Editing a minibinder against a bacterial PIN domain protein

The target is a bacterial PIN domain-containing protein, or possibly one domain of it: MKLPCQTVFVDTSFLVALLRRNDSDHAKALTLYQRVKAEKVRKMTSEYVLLELGNGLSRLGVRRLAVDFFNQIYQDNRFEIVPATTVLFTEALALFKARPDKEWGLVDCTSFIIMQKYKVDTALSADHHFRQAGFCTLLLED

The site combines helix residues, including L95, I113, Q116 and A133, with loop residues such as W104, K119, D121 and G134.

The starting design is a 66-residue minibinder: MTKEEKKAILELIRELAYNNLQKSAGVADDSGLSDEEKLAKAKKYFGKAVAFNRAARIYKKWLKQQ

Modelled complex:
């Protein structure tokens, strides 16, 4: 069945699953990423996501995974990287403050703002935060 | 409807979703509300944002089927 979208937002949790072979969702992430490429669906992420990913893969055993991925996506014209800005950070922080009842990370909040601004309704993510925010989540929704 | 009208409706629904998201986030700065009142109001606006996001997805799917 065709993917329901022309652009997907790529979250940190999906990228960890994609890049780490021992992640419990690795096989699903790899299959879904290959489908995204085969269907020519555009990919979007943010510098906030990339910062979180790089920080999470900073140990010497896995650092190369992040570096190789960064080199790949900065050369890929079908992978858009939204720059970090003070405006986006401020909007995300306001959302973060307003929902003390949720366990959304600050990076999640930047992602919600970006998805709304860029009219992206679907995320590649391994957790349910994006669905809680009203978006479709491909990795969790088989 | 025309192509332009269909696009305008989808854009309106998305703008409503974004506006309610912004209202939800802005509740944190309302000095006239208790913490409990702020949370209740933030949840209400966020719920509207979620509903408009779902409406936009439903409408977009319907447009593809026409």
């Amino acid at each position: 069945m065709k993917l329901p979208c022309q652009t997907v937002f790529v979250d940190t949790s999906f990228l960890v699953a994609l890049l780490r072979r021992n992640d419990s969702d690795h096989a699903k992430a790899l299959t879904l990423y290959q489908r995204v490429k085969a269907e020519k669906v555009r990919k979007m992420t943010s510098e906030y996501v990339l910062l979180e990913l790089g920080n999470g893969l900073s140990r010497l055993g896995v650092r190369r995974l992040a570096v190789d991925f960064f080199n790949q996506i900065y050369q890929d014209n079908r992978f858009e990287i939204v720059p970090a800005t003070t405006v986006l950070f401020t909007e995300a922080l306001a959302l973060f403050k307003a929902r003390p009842d949720k366990e959304w990370g600050l990076v999640d909040c930047t992602s919600f703002i970006i998805m709304q601004k860029y009219k992206v309704d679907t995320a590649l993510s391994a957790d349910h935060h994006f669905r809680q925010a009203g978006f479709c989540t491909l990795l969790l929704e088989d | 409807m025309t192509k332009e009208e269909k696009k305008a409706i989808l854009e309106l629904i998305r703008e409503l979703a974004y506006n309610n998201l912004q209202k939800s986030a802005g509740v944190a700065d309302d000095s006239g509300l208790s913490d409990e009142e702020k949370l209740a109001k933030a949840k209400k606006y966020f719920g509207k944002a979620v509903a408009f996001n779902r409406a936009a997805r439903i409408y977009k799917k319907w447009l593809k089927q026409q």

Every structure and outcome here is computed rather than measured, with the effect of each edit inferred from a predicted interface. Each candidate is made from the best design so far, the current lead, and compared with it. Edits always refer to the binder.

1. Problem: Judge L21F+L39Y: does predicted binding drop? Solution: Yes, it drops. Leucines in helix 1 and helix 2, respectively, become bulkier aromatics. Neither the starting design nor this candidate is placed reliably on the target, so contacts cannot explain the decline. Both edits are discarded.

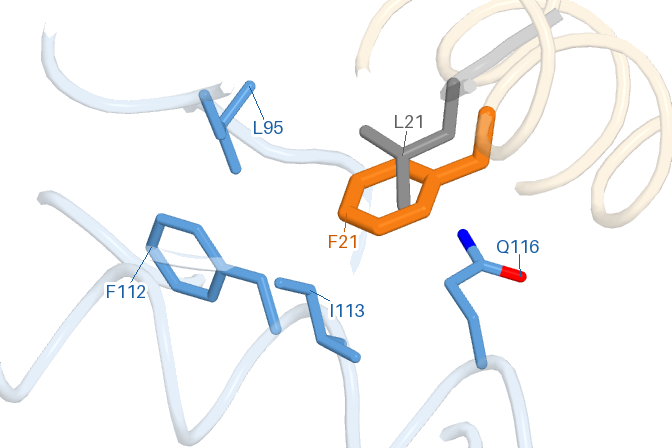
L21F is shown near target L95, F112, I113 and Q116, with the old side chain gray, the new one orange and target residues blue. These views use one predicted model apiece and draw its polar contacts as dashes; the discussion ignores those that don't recur across predictions.

2. Problem: Should we expect E11Q+A25E to boost binding? Solution: No, expect a decline. Helix 1 loses a negative charge at position 11 and gains one in place of the small A25. The binding arrangement remains uncertain, and the starting design stays.

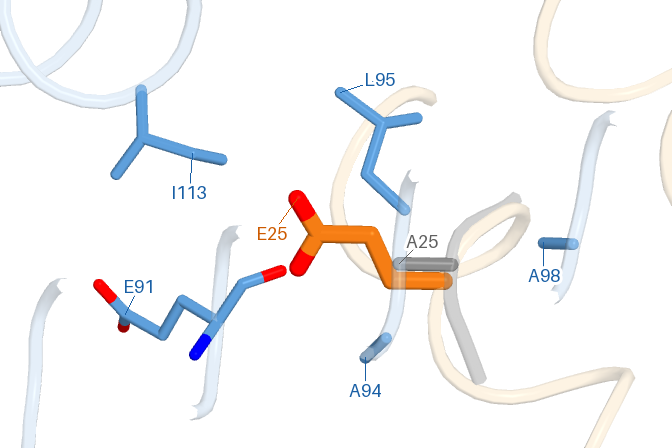
A25E is shown near target E91, A94, L95 and A98.

3. Problem: Which direction does predicted binding move with F46L+K60R? Solution: Downward. Helix 2 gives up an aromatic ring and exchanges one positive side chain for another. With no dependable contacts to inspect, the cause is unclear, and neither edit is kept.

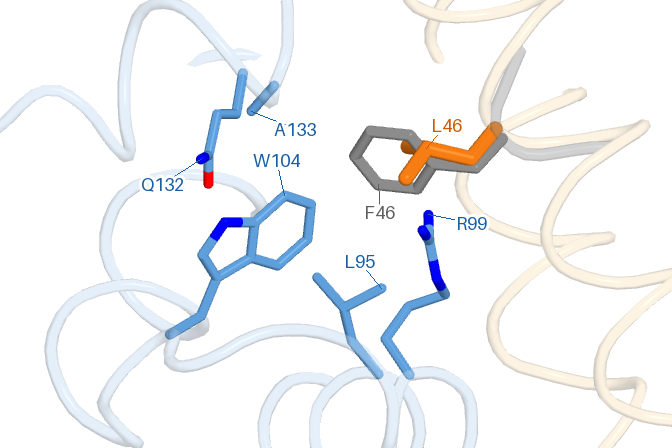
F46L is shown near target L95, W104 and A133.

4. Problem: Is K43Y+N53Q predicted to be affinity-enhancing, affinity-reducing or neutral? Solution: Affinity-reducing. In helix 2, a charged lysine becomes aromatic and an amide side chain lengthens by one carbon. The complex is again too uncertain to interpret, and the pair is dropped.

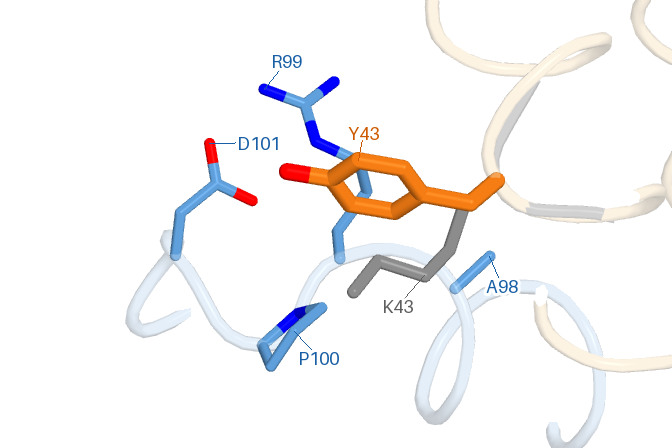
K43Y is shown near target A98, R99, P100 and D101, with the old binder laid onto the new pose.

5. Problem: Could you check whether A42I+V50E is predicted to bind better than the current lead? Solution: No, it is modelled as a poorer binder. Helix 2 gains branched bulk at position 42 and a charge at the formerly hydrophobic position 50. No trustworthy placement emerges to explain this, and the starting design remains.

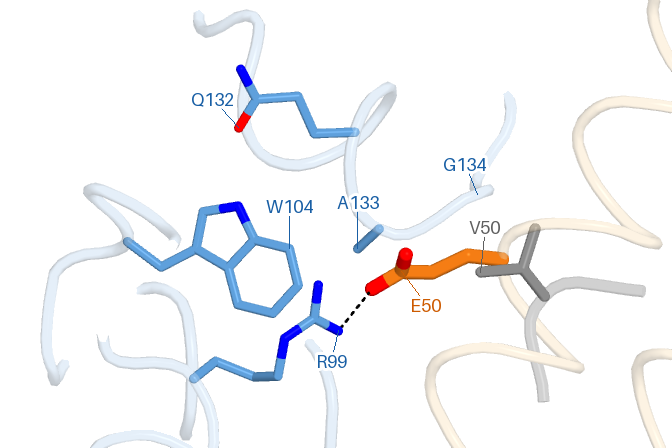
V50E is shown near target W104, Q132, A133 and G134.

6. Problem: A colleague expects R14Y to bind more poorly than the current lead. Does the prediction agree? Solution: No, predicted binding is far stronger. The binder now takes a well-defined position, with Y14 in helix 1 resting against target K119. Arginine may have repelled that lysine, whereas a tyrosine ring can lie along its hydrocarbon stem. R14Y is carried forward.

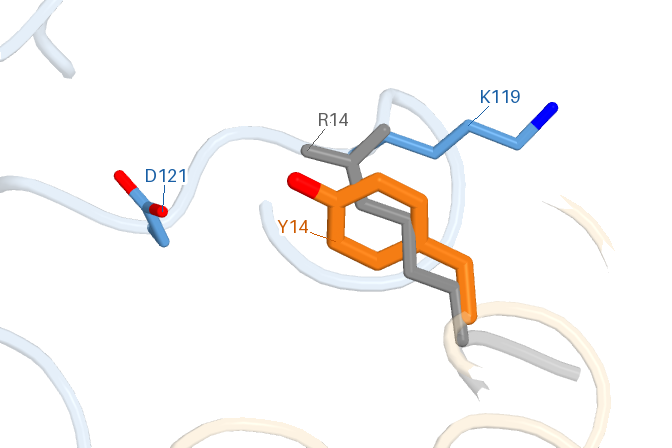
R14Y is shown near target K119 and D121.

7. Problem: Judge Y14F+L39Y: does computed binding fall? Solution: Yes, it falls steeply. In the current lead, Y14 meets target K119, and L39 in helix 2 lies against target P100 and D101. The candidate loses its reliable placement and is rejected. The missing hydroxyl at position 14 could matter, as could crowding at 39, but the two are not separated.

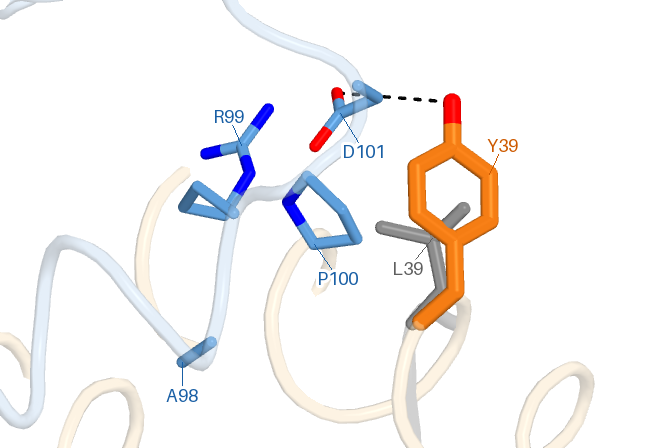
L39Y is shown near target A98, R99, P100 and D101.

8. Problem: Should we expect E11R+R57Y to strengthen binding? Solution: No, a decline is predicted. E11 in helix 1 forms a salt bridge with target K119, which R11 only grazes. R57 in helix 2 contacts target D121 and hydrogen-bonds to the backbone of target G134, while Y57 instead leans on target C136. Binder V50 and N53 gain contacts around target A133 and G134, but these apparently cannot repay the lost polar pairings. Neither edit is kept.

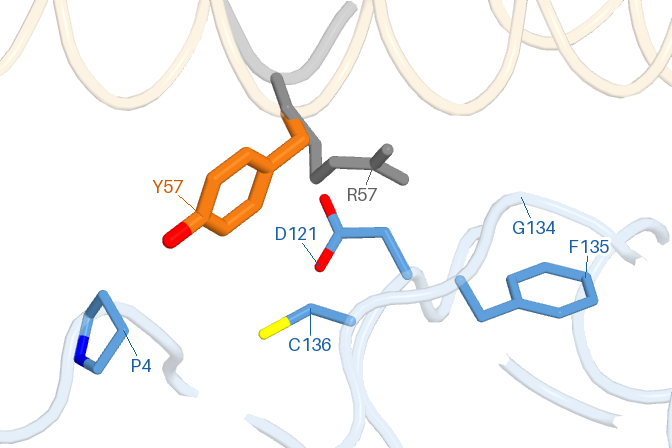
R57Y is shown near target D121, G134 and C136.

9. Problem: Which way does modelled binding move with K6H+L16K? Solution: Upward. Neither helix 1 position holds a lasting target contact before or after, so contacts do not explain the gain. An indirect effect on the helix is possible. Both edits join the current lead.

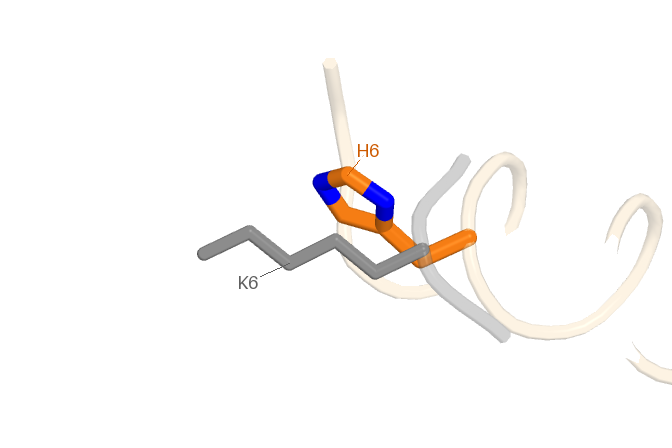
K6H is shown with no target residue close enough to draw.

10. Problem: Classify the predicted effect of L21N: affinity-enhancing, affinity-reducing or neutral? Solution: Strongly affinity-reducing. L21 in helix 1 nestles against target L95, I113 and Q116, whereas the N21 candidate has no dependable placement. A shorter, polar amide probably suits this largely hydrophobic patch poorly. Phenylalanine here also accompanies a decline in candidate 1, though with a second edit, so shape may matter too. Leucine stays.

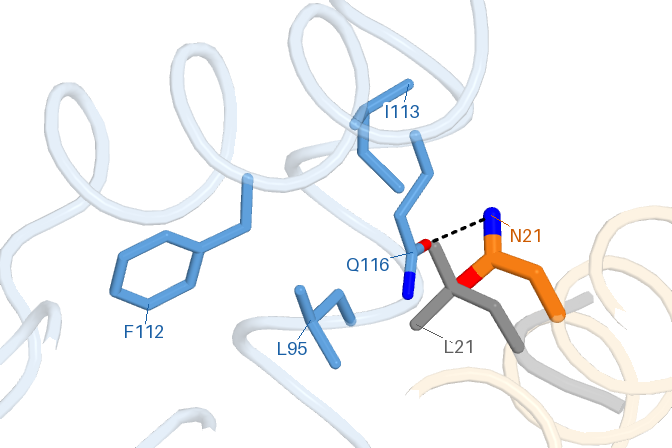
L21N is shown near target L95, F112, I113 and Q116.

11. Problem: Please check R54K+K64R: is it a better predicted binder than the current lead? Solution: No, they are about on par. Both helix 2 edits preserve positive charge, and position 54 has no persistent target contact either way. K64 only brushes target P4, while R64 hydrogen-bonds to its backbone. The added bond brings no evident net gain, and the current lead is unchanged.

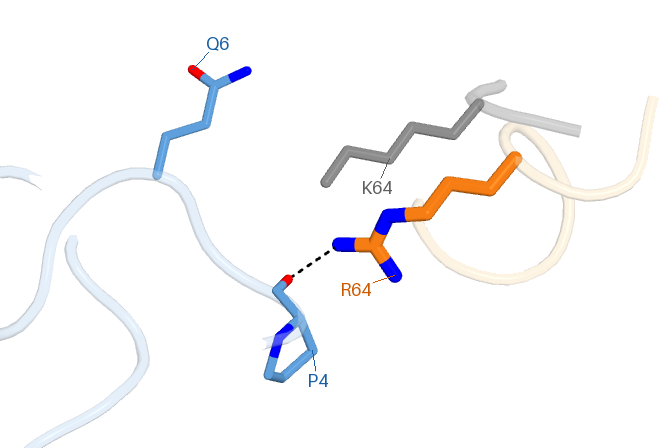
K64R is shown near target P4 and Q6.

12. Problem: Is A49K predicted to weaken binding, as a colleague suspects? Solution: Yes, by a wide margin. A49 in helix 2 makes no consistent target contact, yet with lysine the binder's placement becomes uncertain. The long, charged side chain may be hard to accommodate in this sequence, though no lost contact at that position accounts for the result. The candidate is set aside.

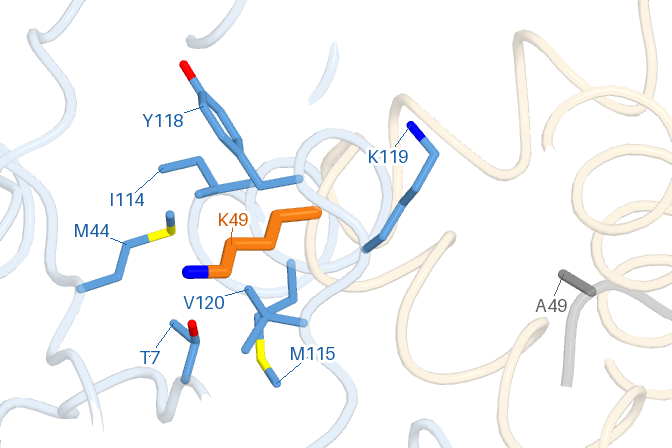
A49K is shown near target M115, Y118, K119 and V120, with the candidate laid onto the earlier design's pose.

13. Problem: Judge V27A+R54K: does predicted binding drop? Solution: No, it climbs. Position 27 in helix 1 shrinks, and position 54 in helix 2 stays positive. Neither engages the target steadily before or after, leaving the gain unexplained. R54K also appears in the neutral candidate 11, but neither edit is tested alone. Both are carried forward.

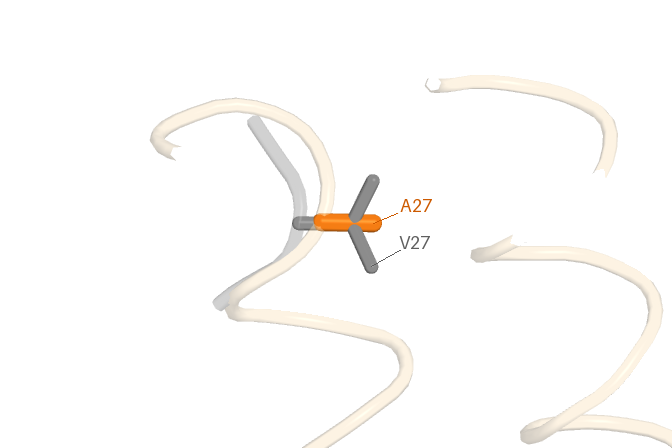
V27A is shown with no target residue within drawing range.

14. Problem: Should we expect A49K to boost binding in this updated lead? Solution: No, expect a large decline. Replacing the helix 2 alanine, which still lacks a steady target contact, again leaves the complex poorly defined. V27A+R54K does not appear to make the lysine tolerable, and the current lead stands.

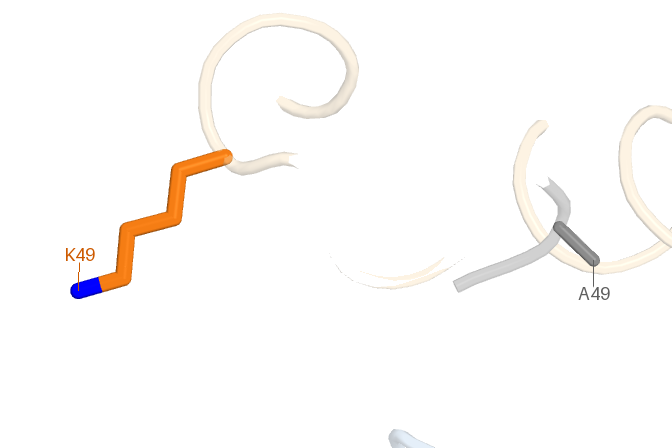
A49K is shown with the candidate laid onto the earlier design's pose and no target residue close enough to draw.

15. Problem: Which direction does predicted binding move with K44Y+A49K? Solution: Upward. Both edits lie in helix 2. Where A49 has no regular partner, K49 now hydrogen-bonds to the backbone of target A133, as a lysine amine can with a carbonyl. This candidate differs from candidate 14 only by K44Y, so that edit makes the difference when K49 is present. Neither K44 nor Y44 steadily touches the target, suggesting an indirect effect. Both edits are kept.

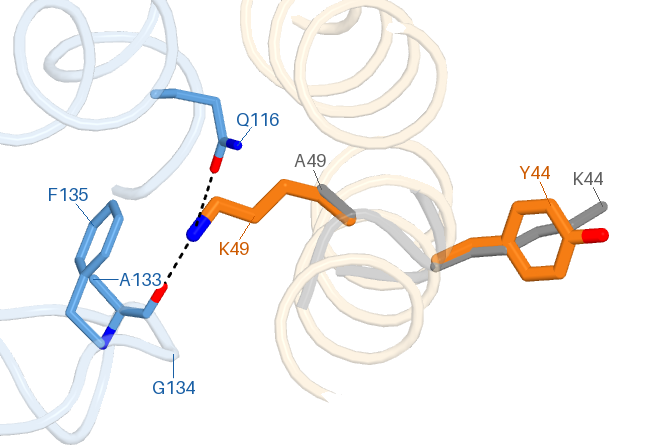
K44Y+A49K is shown with target Q116, A133, G134 and F135.

16. Problem: A colleague thinks A17P+F46L binds more poorly than the current lead. Is that the prediction? Solution: Yes, predicted binding is much weaker. F46 in helix 2 spans target L95, W104 and A133, but the smaller L46 retains only W104. In helix 1, P17 presses on target Q116, which A17 only skims, although proline can distort a helix. Binder K49 gains contact with target Q116, and binder R57 forms a salt bridge with target D121. Meanwhile, the bridges from binder E11 to target K119 and binder K60 to target D121 disappear. Either edit could be responsible, and both are rejected.

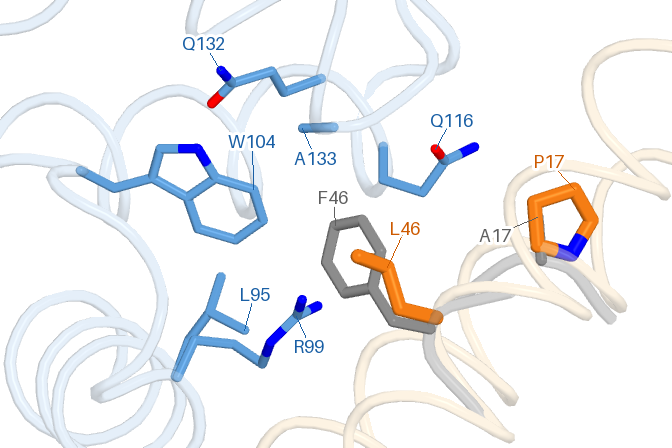
A17P+F46L is shown with target L95, W104, Q116 and A133.

The best design is candidate 15, carrying K6H+R14Y+L16K+V27A+K44Y+A49K+R54K. Its interface is confidently modelled, and its predicted binding is far better than that of the starting design.

Final sequence: MTKEEHKAILELIYEKAYNNLQKSAGAADDSGLSDEEKLAKAKYYFGKKVAFNKAARIYKKWLKQQ

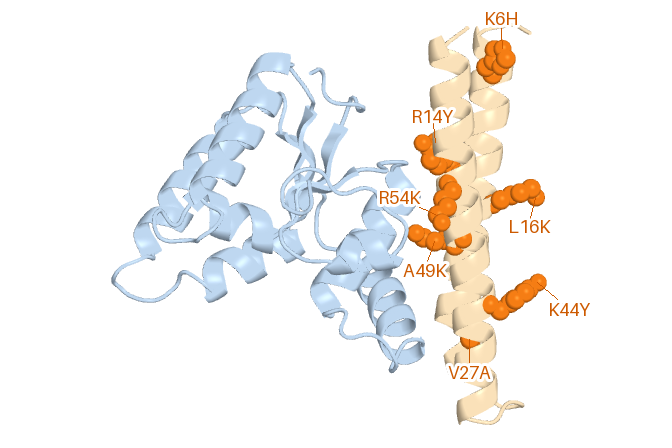
The whole final complex is shown with the target pale blue, the binder pale orange and side chains that differ from the start as orange spheres.

What does this target want from a binder? The predictions favor hydrophobic packing around target L95, with binder L21 also reaching target I113 and Q116, and aromatic binder F46 reaching target W104 and A133. Small binder alanines at 25, 28 and 42 fit along the target stretch from A94 to A98, while binder L39 covers target P100 and D101.

Around this patch, the predictions favor complementary charges and hydrogen bonds. Target K119 takes an acid at binder position 11 and a tyrosine at 14, while target D121 takes positive binder R57 and K60. Binder Y18 and N53 hydrogen-bond to target E91 and Q116, respectively. Binder K49 and R57 bond to the target backbone at A133 and G134, with binder V50 lying alongside.

The predictions argue against arginine at binder position 14, asparagine at 21, and lysine at 49 without Y44. More tentatively, because the edits come in pairs, they disfavor reversing the charge at 11, proline at 17, tyrosine at 39 or 57, and removing the ring at 46.